Substitutions in a nanobody against a DUF6455 domain-containing protein

A phenylalanine was the only aromatic residue in the binding site, a helical surface on a DUF6455 domain-containing protein from Rhodobacterales. The rest of the site consisted mostly of nonpolar side chains, mixed with serines, arginines and an aspartate.

Target sequence: MGIFSKVFNSSDLVSGMARRLGADIASDLLENPDMNATNMRSLVIRCAACRDQEGCAALQQGRAHLDHAPDYCMNKDYLEHLARG

Starting nanobody sequence: EVQLVESGGGLVQPGGSLTLSCAASGFTFSIYSMAWYRQAPGKKRELVAGILFLEITNYADSVKGRFTISRDNAKNSVYLQMNSLRAEDTAVYYCAAGVTLSMRDEEDFNYWGQGTLVTVSS

Computed backbone of the complex, before any changes:
């Protein structure tokens, strides 16, 4: 398992967390493609550095909605801000 | 109008190879993630391979090492190279497109082609 495999799992985890928080990544990307494609790439990279991807996956399987991302989430501030906005 | 047009399907012997192509139009290709799904008779449609707009790829376990997905943003196209084909690869293959970071959630793909049939038989 190389860094690319962990990075792929990270894209699914970012997408799933965004959905549960109500952060609309797709609308954000369509509105400002160049800037937000860069931002989305950063989210995936930060998630690849997460210490508990397995816990994140399990949390997502158990919950359809979250008010807050877990404290260990490297993308917590970004995603919660996007969800409010 | 959004269009996804698959081509390259056909009849091939086990162990053979095919290249599927999907030509896209009507949207900004460079920010769309692309995927190939397949559906065999009597089975649920399943992800075969995906390539994010970030060019990160993923493959179903059953095709790893045999199939390769690639994209060419200049030609608005995505490709699936299928090698070492087996009878269980027989299915209709669909090209799908969506603005998403996920390749596993089928509902995140908003646009779908009509499909191209791949038959692996002696």
């Amino acid at each position: 398992m190389g860094i690319f495999s962990k990075v792929f799992n990270s894209s699914d985890l970012v997408s799933g967390m965004a959905r549960r928080l109500g952060a609309d990544i797709a609308s954000d990307l369509l509105e400002n493609p160049d800037m937000n494609a860069t931002n989305m790439r950063s989210l995936v990279i930060r998630c690849a550095a997460c210490r508990d991807q397995e816990g994140c996956a399990a949390l997502q399987q158990g919950r359809a909605h979250l008010d807050h991302a877990p404290d260990y989430c490297m993308n917590k501030d970004y995603l919660e801000h996007l969800a409010r906005g | 109008e959004v269009q996804l047009v698959e081509s390259g399907g056909g009849l091939v012997q086990p162990g053979g190879s095919l290249t599927l192509s999907c030509a896209a139009s009507g949207f900004t290709f460079s920010i769309y993630s692309m995927a190939w799904y397949r559906q065999a008779p009597g089975k649920k449609r399943e992800l075969v391979a995906g390539i994010l707009f970030l060019e990160i790829t993923n493959y179903a376990d059953s095709v790893k090492g045999r199939f390769t997905i690639s994209r060419d943003n200049a030609k608005n196209s995505v490709y699936l190279q299928m090698n070492s084909l087996r009878a269980e690869d027989t299915a209709v293959y669909y090209c799908a497109a969506g603005v998403t970071l996920s390749m596993r959630d089928e509902e995140d793909f908003n646009y779908w082609g009509q499909g191209t049939l791949v038959t692996v038989s002696s």

All structures and binding outcomes described here were computed, and none rests on an affinity measurement. Residues were numbered sequentially along each chain, not by an antibody convention. Each round altered the running best, initially the starting nanobody, and was compared with it.

Round 1 made D108N in the binder's CDR3 loop, and predicted binding was about the same. The aspartate had formed a salt bridge with target R19, whereas the neutral asparagine made no steady contact. Binder D105 also paired with R19, which may have cushioned the loss. The running best was unchanged.

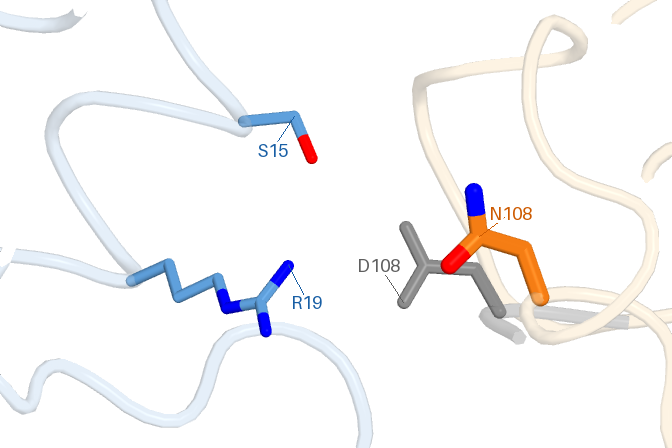
D108N near target S15 and R19, with the old side chain in gray, the new one in orange and target residues in blue. Dashes in these pictures mark polar contacts in a single prediction; the description keeps to bonds found in a majority of the models.

In round 2, S102D in CDR3 had a negative predicted effect and was dropped. The serine had grazed target S11, D12 and S15, but the variant could not be placed reliably on the target. A carboxylate so close to D12 would plausibly be repelled.

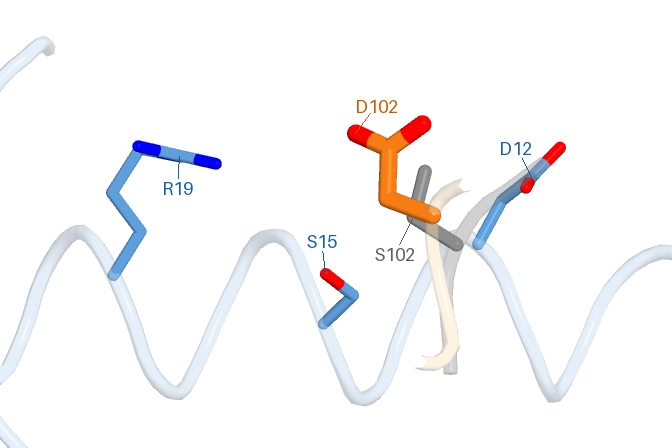
S102D with target D12, S15 and R19.

Round 3 introduced N58F in CDR2, and predicted binding was stronger. The asparagine had rested against target F8, while the phenylalanine only brushed F8, S11 and D12. Binder L101 also lost its packing against target S11 and V44, so the contacts did not explain the gain. The variant became the running best.

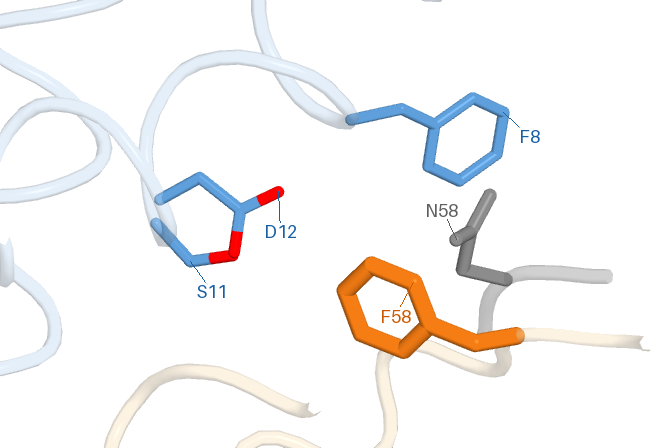
N58F with target F8, S11 and D12.

The CDR2 substitution L52V, in round 4, was expected to reduce affinity. Leucine and valine each made only marginal contact with target S11. The shorter, β-branched valine may have supported the neighboring binder residues less well, although the contacts showed no cause. Leucine was retained.

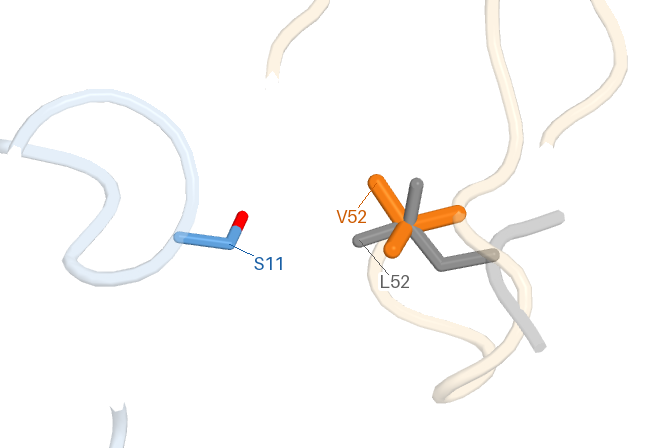
L52V beside target S11.

For L54I in CDR2, tested in round 5, the predicted effect was positive. Both isomers packed against target R41 and V44, but with isoleucine there was also a backbone hydrogen bond to R41. Moving the side-chain branch may have settled the loop into a better hydrogen-bonding position without sacrificing nonpolar contact. I54 was carried forward.

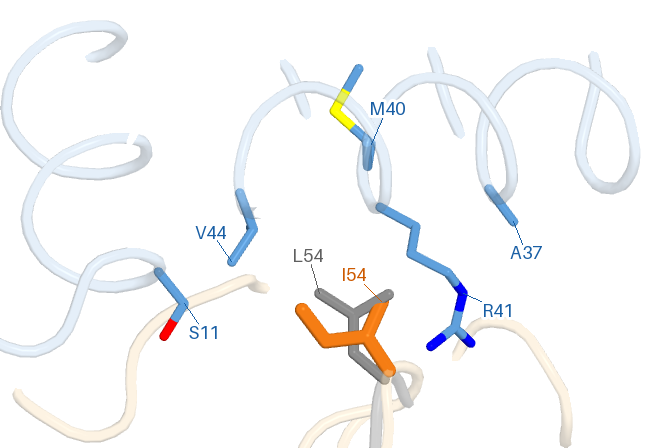
L54I among target S11, A37, M40, R41 and V44.

Round 6 combined Y32F in CDR1 with M103Y in CDR3, and predicted binding was weaker. Binder position 32 lost its light touch on target L30. At position 103, methionine had skimmed target D12, and tyrosine skimmed N9 and D12. Either the missing hydroxyl or the added ring could have been responsible, and neither substitution was kept.

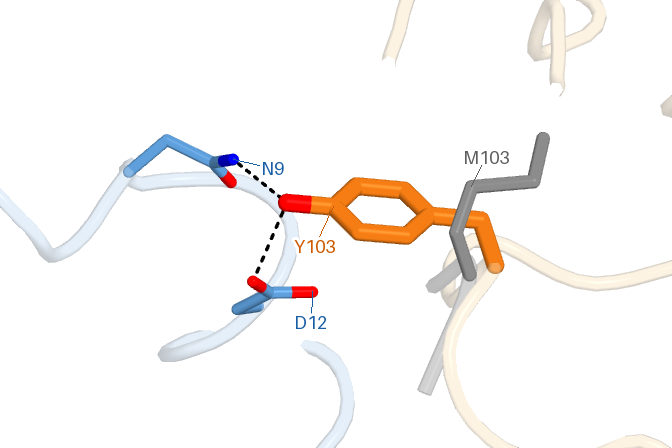
M103Y with target N9 and D12.

Round 7 paired F58T in CDR2 with D105N in CDR3, a combination expected to enhance affinity. By this stage binder F58 had no steady target contact, and threonine made none either. N105 only grazed target R19, giving up the aspartate's salt bridge. Removing an unused aromatic ring or easing the crowding of acidic groups in CDR3 might have helped, but the effects could not be separated. Both substitutions entered the running best.

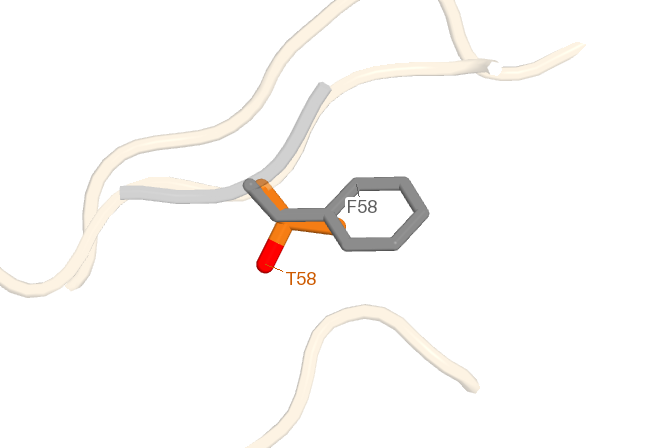
F58T, with no target residue close enough to be drawn.

With Y32E in CDR1 and S102W in CDR3, round 8 gave much weaker predicted binding. Binder Y32 had lightly touched target L30, and S102 by then packed against and hydrogen-bonded to target D12. The variant had no dependable bound model and was discarded. A charge near L30 and a bulky indole in place of serine were both plausible liabilities.

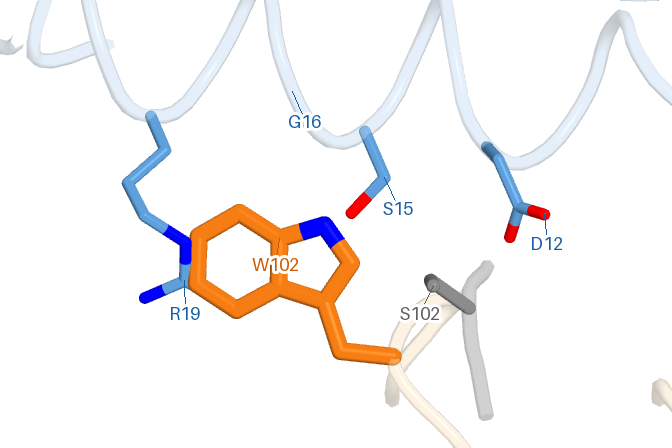
S102W laid onto the earlier design's pose, with target D12, S15, G16 and R19.

In round 9, V99L in CDR3 made predicted binding stronger. Leucine lay against target A26, L29 and L30, as valine had, while binder I31 lost its packing against L30. The longer side chain probably filled this hydrophobic patch more fully. L99 joined the running best.

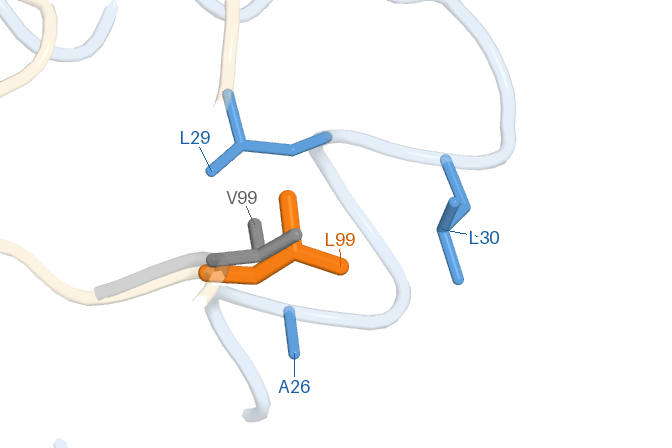
V99L against target A26, L29 and L30.

Round 10 tested D108S in CDR3, with a strongly negative predicted effect. The salt bridge to target R19 disappeared, and binder S102 stopped packing against target D12, although binder L101 gained contact with target V44. Losing the same bridge had been tolerated in round 1, when D105 was still present. This suggested that R19 needed at least one acidic partner, though the replacement residues also differed. D108 stayed.

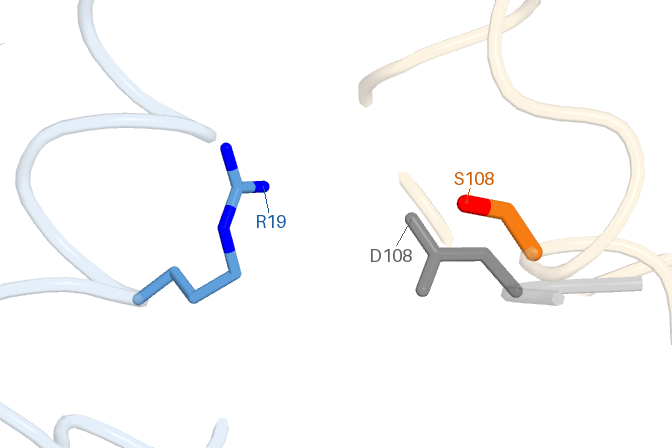
D108S beside target R19.

F53I, made in CDR2 in round 11, was expected to reduce affinity greatly. The phenylalanine ring had spanned target L29, A37 and M40, whereas isoleucine reached only L29. Hydrophobic character alone was apparently insufficient without the ring's reach and flat face, and the substitution was rejected.

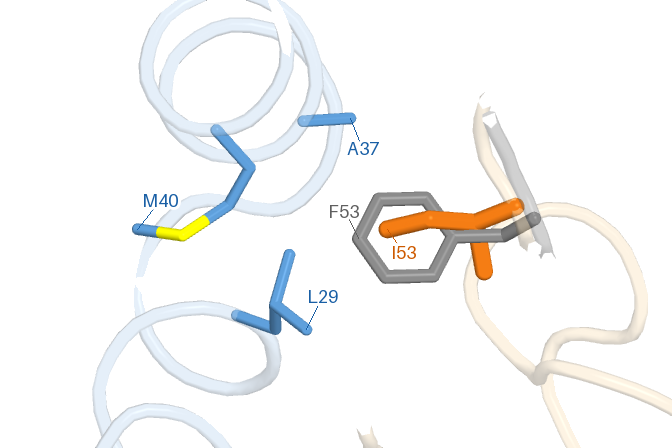
F53I with target L29, A37 and M40.

Round 12 introduced L52N in CDR2, and predicted binding was far weaker. Asparagine formed a hydrogen bond to target S11, which leucine had scarcely contacted. Meanwhile, binder L101 lost its backbone hydrogen bond to S11 and its packing against target M40, gaining target V44 instead. The new polar contact seemed to come at the expense of a more valuable arrangement in CDR3, so L52 remained.

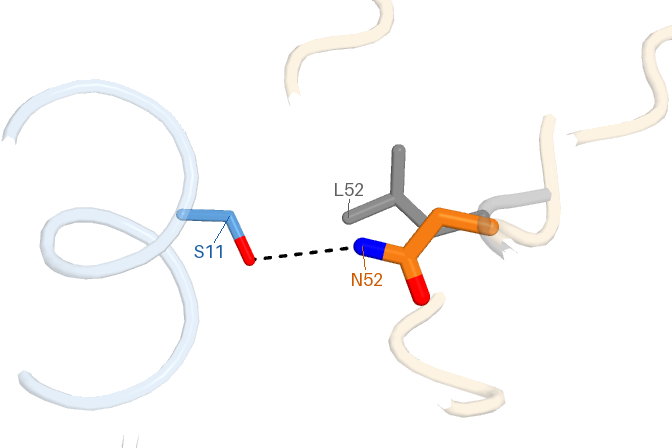
L52N beside target S11.

The predicted effect of I31W, a CDR1 substitution in round 13, was sharply negative. Isoleucine had nestled against target L29 and P33, but no reliable complex emerged with tryptophan. The indole was probably too large for that part of the surface. Isoleucine was kept.

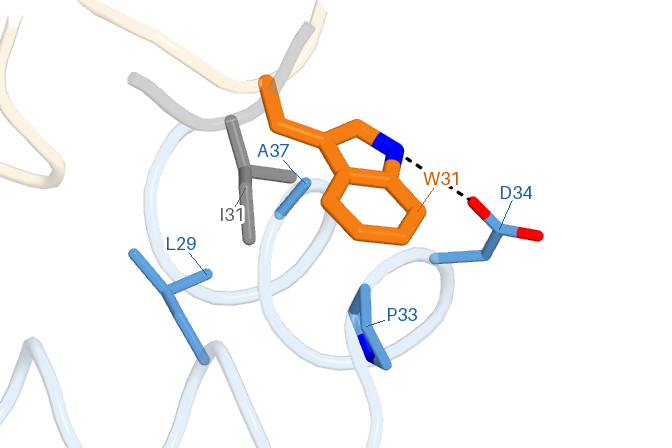
I31W with target L29, P33, D34 and A37.

In round 14, L101T in CDR3 was expected to reduce affinity substantially. Leucine had packed against target M40 and made a backbone hydrogen bond to target S11. The variant's placement was uncertain, and it was set aside. Shorter and more polar, threonine presumably could not supply the same nonpolar contact.

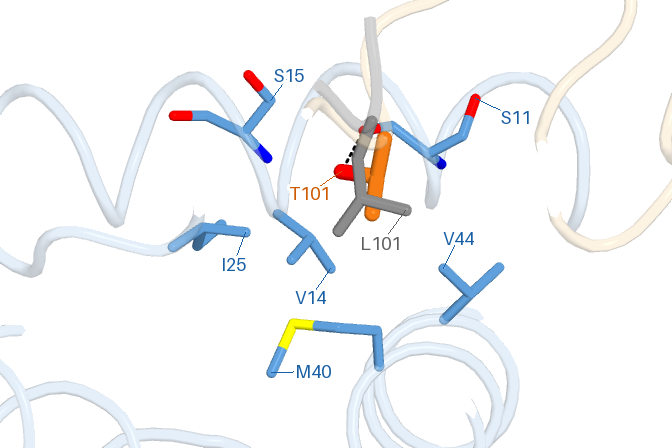
L101T among target S11, V14, S15, I25, M40 and V44.

Round 15 combined Y32H in CDR1 with F53Y in CDR2, giving much weaker predicted binding. Binder Y32 had grazed target L30, and F53 had covered target L29, A37 and M40. The variant could not be positioned with confidence and was not kept. Burying a tyrosine hydroxyl in that nonpolar patch could be costly, but the histidine may also have contributed.

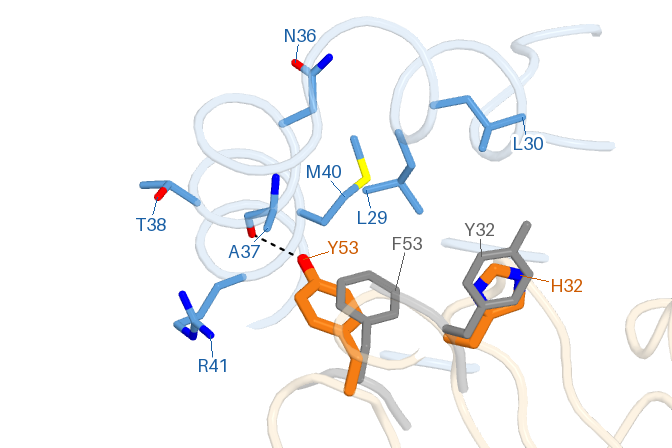
F53Y and Y32H with target residues including L29, L30, A37 and M40.

For L101Y in CDR3, in round 16, the predicted effect was strongly negative. No trustworthy model showed what became of leucine's contacts with target S11 and M40. Together with the threonine result, this suggested a space suited to a medium-sized aliphatic side chain, with tyrosine too bulky or too polar. L101 was retained.

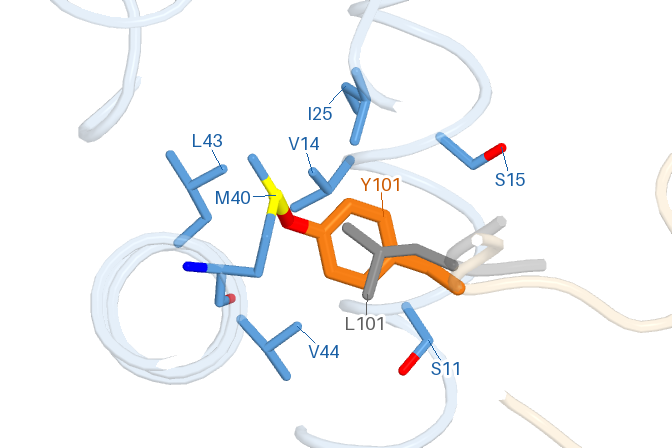
L101Y among target S11, V14, S15, I25, M40, L43 and V44.

Round 17 made S102Q in CDR3, and predicted binding was far weaker. Glutamine packed against target D12 and S15 but lacked serine's hydrogen bond to D12, and binder R104 lost its packing against that aspartate. A short hydroxyl side chain seemed to fit best here, consistent with the aspartate and tryptophan variants. Serine stayed.

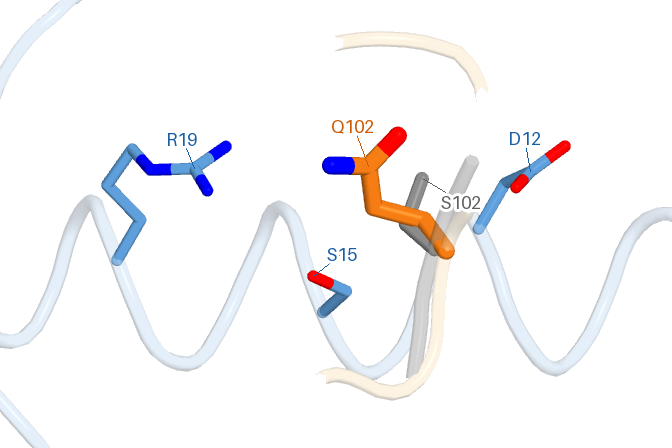
S102Q with target D12, S15 and R19.

In round 18, F53W in CDR2 was expected to reduce affinity markedly and was not adopted. Phenylalanine's fit against target L29, A37 and M40 gave way to an uncertain binding mode. Since isoleucine had also fared poorly, the patch appeared to select for size and shape as well as hydrophobicity.

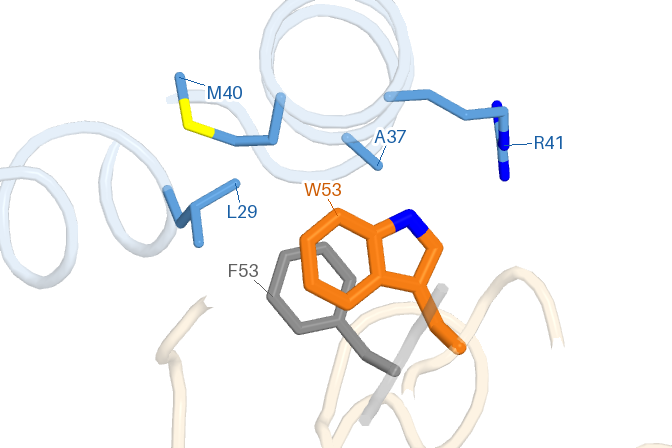
F53W with target L29, A37, M40 and R41.

The best design overall was the running best from round 9, which carried L54I, N58T, V99L and D105N relative to the start. Its predicted binding was much stronger than that of the starting nanobody, and its interface was modelled with confidence.

Final nanobody sequence: EVQLVESGGGLVQPGGSLTLSCAASGFTFSIYSMAWYRQAPGKKRELVAGILFIEITTYADSVKGRFTISRDNAKNSVYLQMNSLRAEDTAVYYCAAGLTLSMRNEEDFNYWGQGTLVTVSS

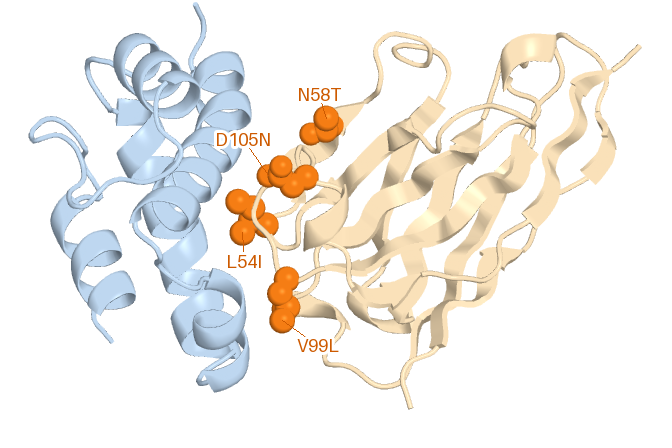
The whole final complex, with the target in pale blue, the binder in pale orange and the side chains that differ from the start as orange spheres.

Overall, the predictions favored closely fitted nonpolar side chains over the target's hydrophobic surface. Binder I31 met target L29 and P33, binder F53 covered L29, A37 and M40, and binder L99 lay against A26, L29 and L30. Isoleucine was preferred at binder position 54, against target R41 and V44, and leucine at 101, against target M40, with backbone hydrogen bonds to target R41 and S11, respectively. Binder I56 contacted the target's F8 but was never varied. Leucine was favored at binder position 52 despite little direct contact.

On the polar side, the predictions favored a small hydrogen-bonding serine at binder position 102, facing target D12 alongside the untested salt bridge from binder R104. They also favored keeping an acidic partner for target R19, supplied by binder D108. They argued against tryptophan at binder positions 31 and 53, a smaller aliphatic residue at 53, valine or asparagine at 52, polar replacements at 101, larger or acidic residues at 102, and removal of the last carboxylate paired with R19.